Designing a minibinder for a plant SKP1 protein

The target is a SKP1 component dimerisation domain-containing protein from rosids. The site is a mostly helical surface that mixes hydrophobic and charged side chains.

Target sequence: MKVDLDTISELILAANYLNLPGLLDLSCQTLADYIKDKTPEDVREIFKIQNDFTPEEEAAVRKENVWAFE

The starting binder has 83 residues and three helices: MLKEIKKKFKEVKDFNNEEVYEFFKLLYLIDEIIRYLKKRIKKIKKSKFSSKEYRKYTILLTLFIPAFNFVEKKFFEEIKKLQ

Predicted structure:
């Protein structure tokens, strides 16, 4: 399943809105495969998420996730 | 949600299962994105509200939350195979 990112996003939103669990699963798998080898920074750039937080604000987000490596 | 995932991963990490490890990393990645999106939305509400930015980040959240739930399902399905 090789589709561009805009198509994947539209499919997830449509499947969720229309309650189509088979399509939702397939579309989510495609998104997961697309991002699985990316860093959080890469993903933010791909989805055009603005990084206008201060270093302190960004550290607060990462601090909430540090539990995963304990 | 991640608490249960972390607990279960620690229980099976000695199996060195590549699929479980990859799903765990992916859950961590998606969770970080979701947390970042939630902080962006909170910041937008506290500042001069922009409906375009609010809509953008809420749409992204409705994209990544289903993705997280899907990967979580796969993570636990793979763990079940080890047990």
């Amino acid at each position: 399943m090789k589709v561009d990112l805009d198509t994947i996003s539209e499919l997830i939103l449509a499947a969720n809105y229309l309650n189509l669990p088979g399509l939702l699963d397939l579309s989510c798998q495609t998104l997961a495969d697309y991002i699985k080898d990316k860093t959080p920074e890469d993903v933010r750039e791909i989805f055009k998420i603005q990084n206008d937080f201060t270093p302190e604000e960004e550290a607060a987000v990462r601090k909430e996730n540090v539990w995963a490596f304990e | 949600m991640l608490k249960e995932i972390k607990k279960k991963f620690k229980e099976v990490k000695d199996f060195n299962n590549e699929e479980v490890y990859e799903f765990f990393k992916l859950l961590y990645l998606i969770d970080e994105i979701i947390r970042y999106l939630k902080k962006r939305i909170k910041k937008i509400k506290k500042s001069k509200f922009s409906s375009k930015e609010y809509r953008k980040y809420t749409i992204l959240l409705t994209l990544f939350i289903p993705a997280f739930n899907f990967v979580e399902k796969k993570f636990f399905e793979e763990i079940k195979k080890l047990q």

All structures and outcomes here are computed, and none comes from an experiment. Each trial mutates the running best binder, and its mutations carry forward only if it takes over that role.

How would L2H+Y28L+L63F change the interaction with the target? Binder Leu2 has no steady contact, Tyr28 touches target Asn65, Ala68 and Phe69, and Leu63 meets target Ser9, Ile12, Leu31 and Phe47. Little change is predicted. Phe63 keeps the same partners and Leu28 gives up only Ala68, so these hydrophobic swaps seem tolerated.

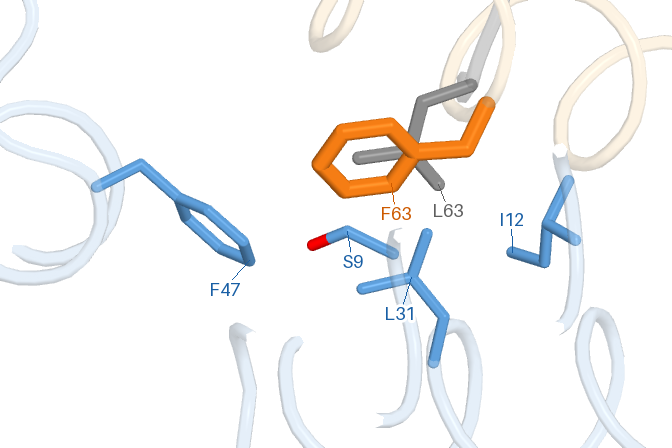
L63F beside target Ser9, Ile12, Leu31 and Phe47, with the old side chain gray, the new one orange and target residues blue. Throughout, dashed lines are the polar contacts of just the one model drawn; the discussion ignores those that don't recur across predictions.

Is R35P+Y57S worth making? Binder Arg35 grazes the target, while Tyr57 rests on target Ile49 and hydrogen-bonds to the Gln50 backbone. Probably not, as binding is predicted to fall. Ser57 loses both contacts, and proline may also disturb the second helix.

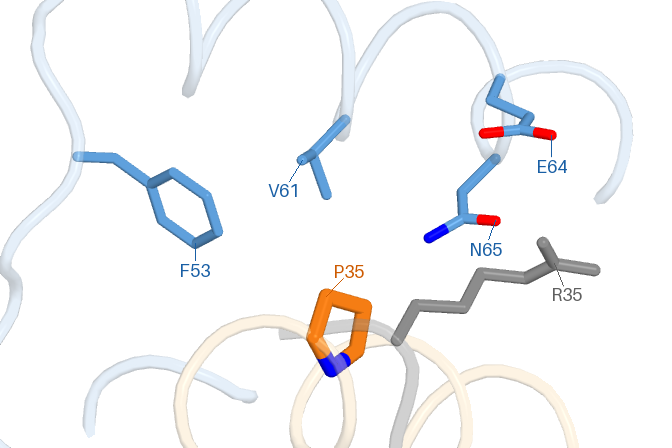
R35P with target Phe53, Val61, Glu64 and Asn65.

Does L29V+L63R sacrifice binding strength? Binder Leu29 lies against target Ile35, Pro40 and Val43, and Leu63 occupies the patch around target Ile12. Yes, predicted strength drops. Val29 reaches only Pro40. Arg63 bonds to target Ser9 and Glu10 but leaves Ile12, Leu31 and Phe47, probably a poor trade of hydrophobic burial for polar contacts.

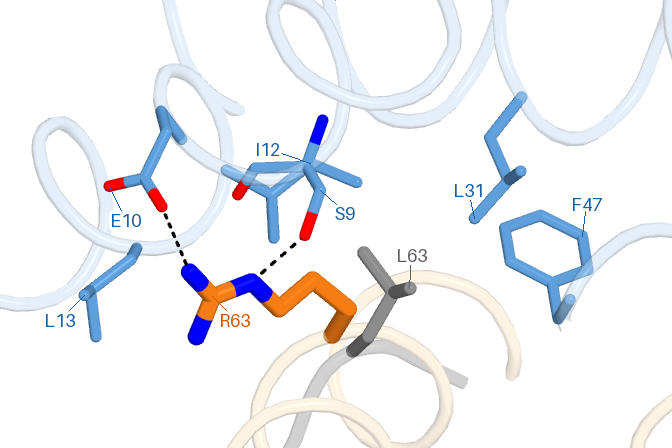
L63R with target Ser9, Glu10, Ile12, Leu13, Leu31 and Phe47.

Is L26W+E32Y+I33V+I59S better, worse or the same as the running best? Binder Leu26 touches target Ala32, Ile35 and Lys36, Glu32 pairs with target Arg62, Ile33 covers target Pro40 and Val43, and Ile59 meets target Leu13. Predicted binding is worse. Tyr32 hydrogen-bonds to target Glu58, but the salt bridge goes, as do these positions' contacts with Ile35 and Leu13 and the reach from position 33 to Pro40. Any of these losses could contribute.

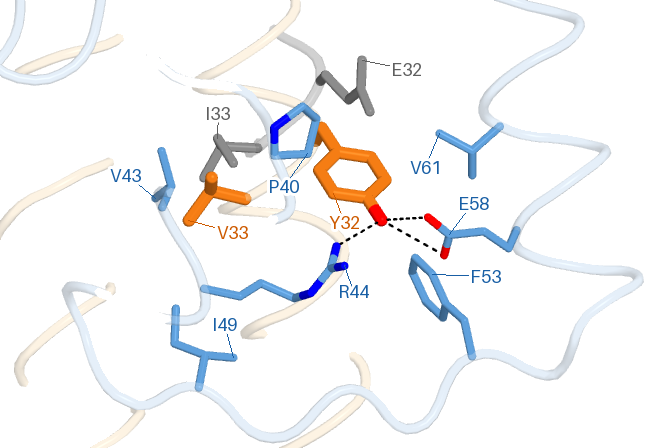
E32Y and I33V near target Pro40, Val43, Phe53, Glu58 and Val61.

Does K6Y+K10Q+R35G+K73S retain, exceed or fall short of the running best's binding? Binder Lys6 touches target Trp67 and Ala68, Lys73 pairs with target Asp25, and Lys10 and Arg35 make little contact. It is predicted to retain it. Tyr6 keeps the same partners, and Ser73 gives up the salt bridge, which may therefore matter little.

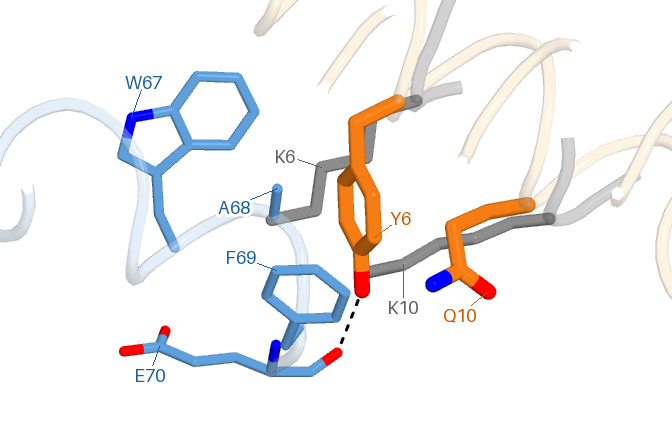
K6Y and K10Q near target Trp67, Ala68, Phe69 and Glu70.

Is K6R+Y36T+A67V affinity-enhancing, affinity-reducing or neutral? Binder Lys6 lies on target Trp67 and Ala68, Tyr36 touches target Arg44, Ile49, Gln50 and Phe53, and Ala67 grazes target Cys28 and Leu31. It is predicted to be strongly enhancing and becomes the running best. Arg6 forms a salt bridge with target Glu64, the smaller Thr36 keeps Arg44 and Ile49, and Val67 settles against target Cys28 and Ala32. Charge pairing and a closer fit may both help, though no mutation is tested alone.

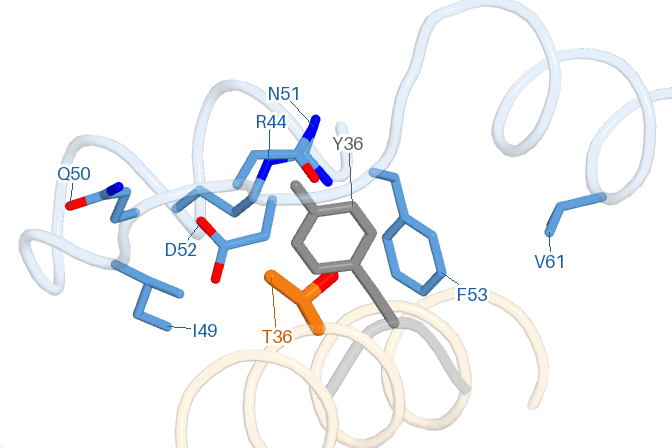
Y36T with target Arg44, Ile49, Gln50 and Phe53.

What would K13R+L37Y+R40N+K56W do to the interaction? Binder Lys13 and Lys56 hydrogen-bond to the backbone of target Glu70 and Lys48 respectively, Leu37 touches target Ile49, and Arg40 pairs with target Asp52. It would weaken sharply, by prediction. Both lysine bonds and the salt bridge vanish and the binder shifts, suggesting that these polar links help position it.

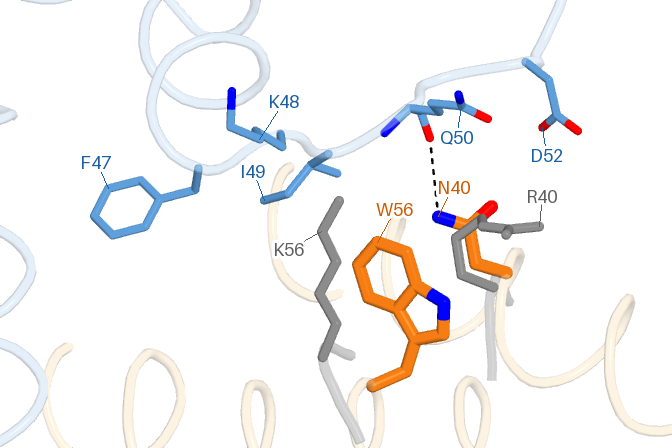
R40N and K56W near target Lys48, Ile49, Gln50 and Asp52.

Is I33L+K56R+F70E worthwhile? Binder Ile33 covers target Pro40 and Val43, Lys56 bonds to target Lys48, and Phe70 lies across target Asp25, Cys28 and Gln29. Probably not, since weaker binding is expected. Arg56 adds a bond to the target Phe47 backbone, but Leu33 loses Pro40, and Glu70 puts a negative charge beside Asp25, where repulsion is likely.

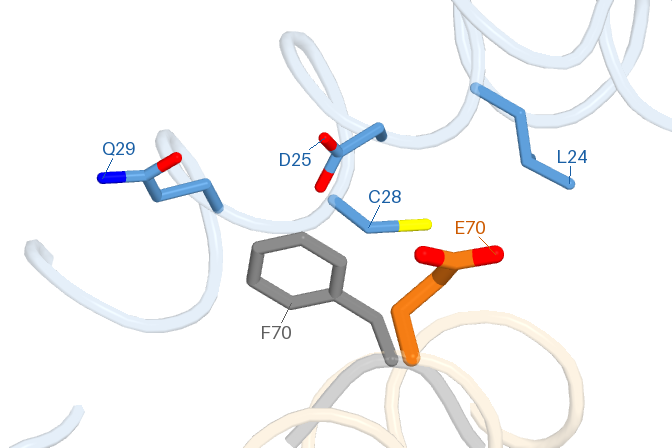
F70E with target Leu24, Asp25, Cys28 and Gln29.

Does R35F+Y57F cost binding strength? Binder Arg35 now touches target Phe53, and Tyr57 holds target Ile49 and the Gln50 backbone. Yes, a loss is predicted. Phe35 makes no steady contact. Phe57 keeps Ile49 but lacks the hydroxyl for the backbone bond, hinting that the ring alone is insufficient.

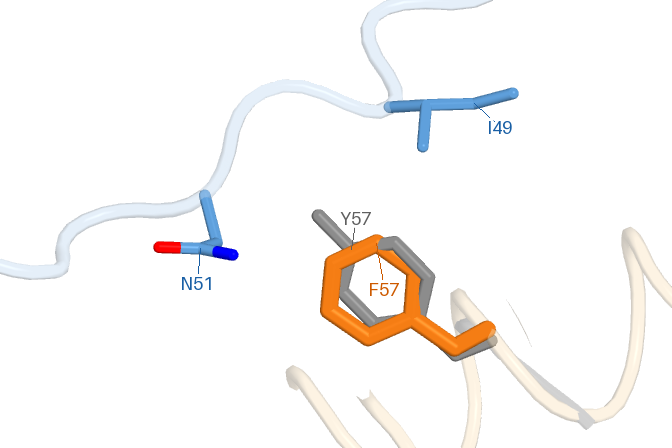
Y57F near target Ile49 and Asn51, with the old binder overlaid on the new pose.

Is F24Y+Y28A+F64Y better, worse or the same? Binder Phe24 and Tyr28 share target Ala68 and Phe69, and Phe64 touches target Val43 and Phe47. Modelled binding is about the same. Tyr24 adds a bond to the target Asn65 backbone, perhaps offsetting Ala28's retreat from Ala68 and Phe69 and Tyr64's loss of Val43.

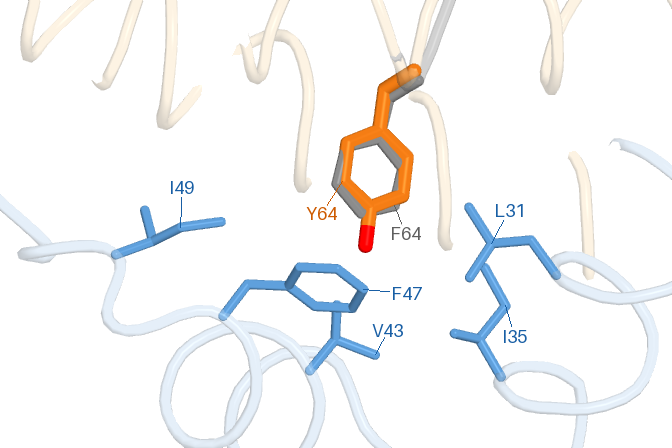
F64Y with target Leu31, Ile35, Val43, Phe47 and Ile49.

Does L29I+R40Y+L63M match, exceed or trail the running best? Binder Leu29 spans target Ile35, Pro40 and Val43, Arg40 pairs with target Asp52, and Leu63 touches target Ser9, Ile12 and Leu31. It trails in predicted binding. Met63 adds target Leu13 and Phe47, but Tyr40 cannot form the salt bridge. Ile29, like valine earlier, keeps only Pro40, so branching near the backbone may fit poorly here.

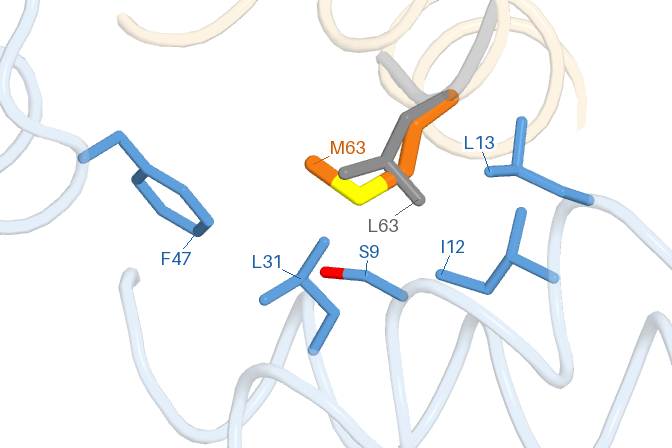
L63M with target Ser9, Ile12, Leu13, Leu31 and Phe47, with the old binder overlaid on the new pose.

Does E32A+L37F+L60T enhance affinity, reduce it or leave it alone? Binder Glu32 now pairs with target Arg44, Leu37 touches target Ile49, and Leu60 meets target Phe47 and Ile49. A large reduction is predicted. Phe37 keeps Ile49, so the likelier causes are the missing salt bridge and the short, polar Thr60 losing touch with the target.

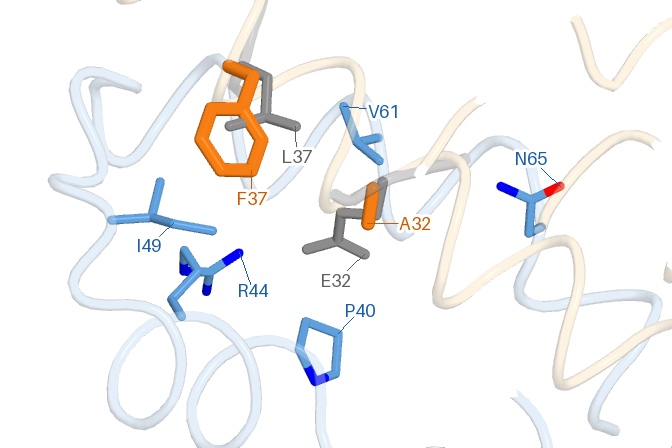
E32A and L37F near target Pro40, Arg44 and Ile49.

How would I33V+Y57D affect the interaction? Binder Ile33 covers target Pro40 and Val43, and Tyr57 engages target Ile49 and Gln50. It is expected to weaken. Val33 again misses Pro40 and Asp57 makes no steady contact, so both are probably too short.

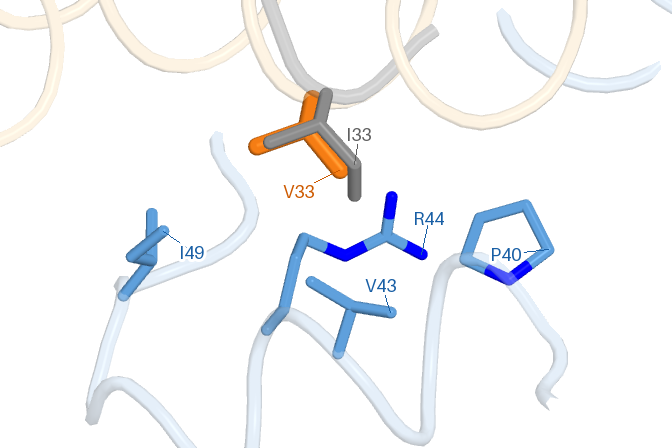
I33V with target Pro40, Val43, Arg44 and Ile49.

Is I59N+P66N worth trying? Binder Ile59 now only brushes target Leu13, and Pro66 touches target Ile12 and Asn16. Probably yes: a gain is predicted, making this the running best. Asn59 rests on Leu13, while Asn66 hydrogen-bonds to Asn16 and touches target Leu24. The polar pairing may help, as may removing a proline from the third helix.

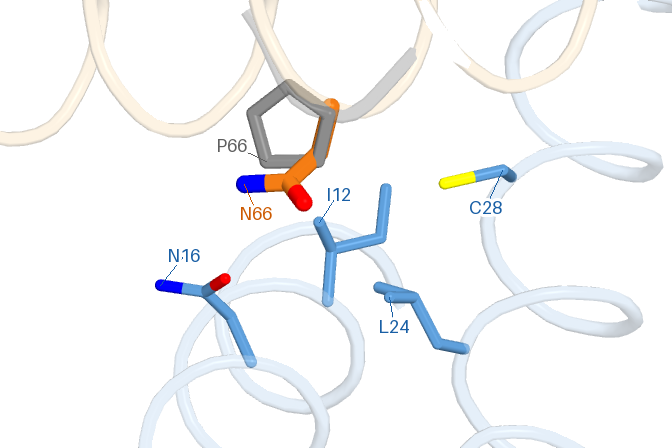
P66N with target Ile12, Asn16, Leu24 and Cys28.

Does L26V+R35K+F64W+V71L give up binding strength? Binder Leu26 touches target Ile35 and Lys36, Arg35 now pairs with target Glu64, Phe64 meets target Val43 and Phe47, and Val71 grazes target Ala32. Yes, computed strength falls. Trp64 adds target Leu31 and Ile35, and Leu71 settles on Ala32, but the salt bridges from binder positions 32 and 35 to target Arg44 and Glu64 disappear. The bulky tryptophan may crowd its neighbors.

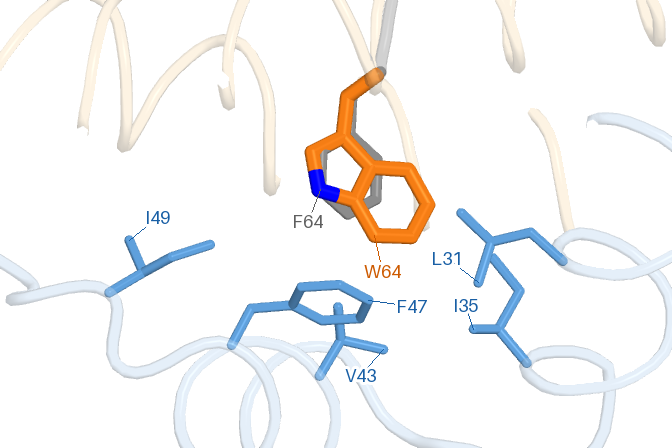
F64W with target Leu31, Ile35, Val43, Phe47 and Ile49.

Is Y21F+L26N+Y28I+L63I better, worse or the same? Binder Tyr21 and Tyr28 both touch target Phe69, Leu26 meets target Ile35 and Lys36, and Leu63 sits by target Ile12, Leu31 and Phe47. Predicted binding is better, and it becomes the running best. Phe21 and Ile28 keep Phe69, Ile63 trades Leu31 and Phe47 for target Leu13, and Asn26 bonds to the target Ala32 backbone. These contacts do not single out a cause.

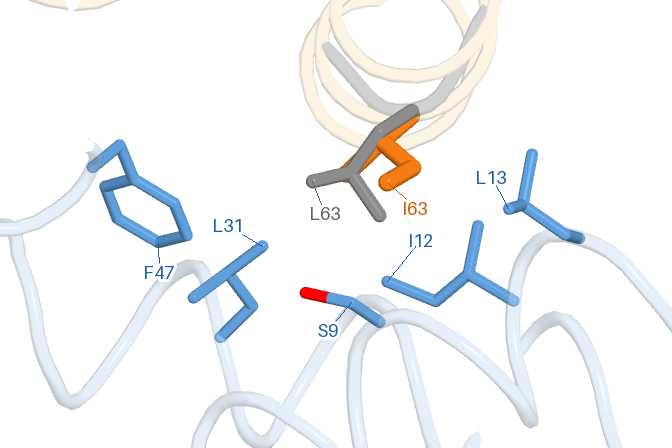
L63I with target Ser9, Ile12, Leu13, Leu31 and Phe47.

Does N26M+L37I+K56R+K73R retain, exceed or fall short of the running best's binding? Binder Asn26 and Lys56 bond to the backbone of target Ala32 and Lys48 respectively, Leu37 touches target Ile49, and Lys73 pairs with target Asp25. Binding is predicted to be retained. The conservative swaps keep their partners. Met26 replaces the hydrogen bond with packing, suggesting that this bond is not essential.

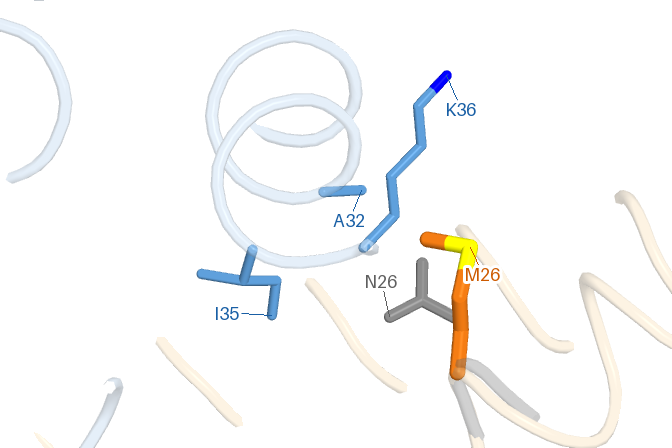
N26M with target Ala32, Ile35 and Lys36.

The best design overall carries K6R+Y21F+L26N+Y28I+Y36T+I59N+L63I+P66N+A67V. Its interface is confidently modelled, and its predicted binding is far better than the starting binder's.

Final sequence: MLKEIRKKFKEVKDFNNEEVFEFFKNLILIDEIIRTLKKRIKKIKKSKFSSKEYRKYTNLLTIFINVFNFVEKKFFEEIKKLQ

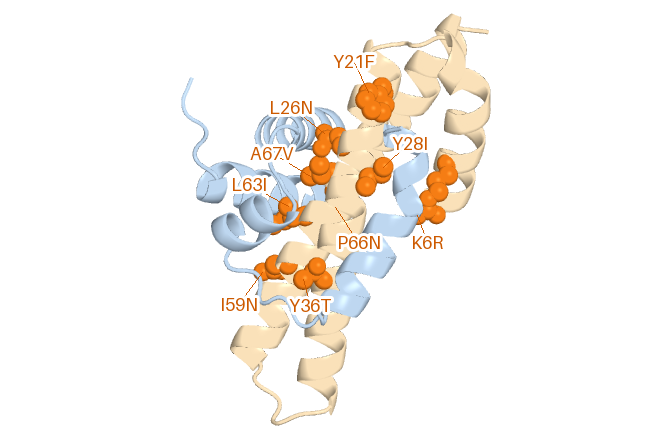
The final complex, with the target pale blue, the binder pale orange and side chains that differ from the start shown as orange spheres.

The predictions favor a hydrophobic center, with binder Leu29, Ile33, Leu60 and Phe64 covering target Ile35, Pro40, Val43 and Phe47. Nearby, they favor an uncharged, hydrophobic residue at binder position 63, valine at 67 and phenylalanine at 70. Around this center they favor complementary polar groups: binder Arg6 with target Glu64, Glu32 with target Arg44 and Arg62, Arg40 with target Asp52, Tyr57 with the target Gln50 backbone, and Asn66 with target Asn16. Binder positions 28 and 73 look tolerant, and a small threonine suffices at 36.

Since mutations always come in groups, these preferences are inferences. The predictions argue against shortening the central hydrophobic side chains, removing the charges at binder positions 32 and 40, replacing Tyr57, putting arginine at 63 or placing an acid beside target Asp25.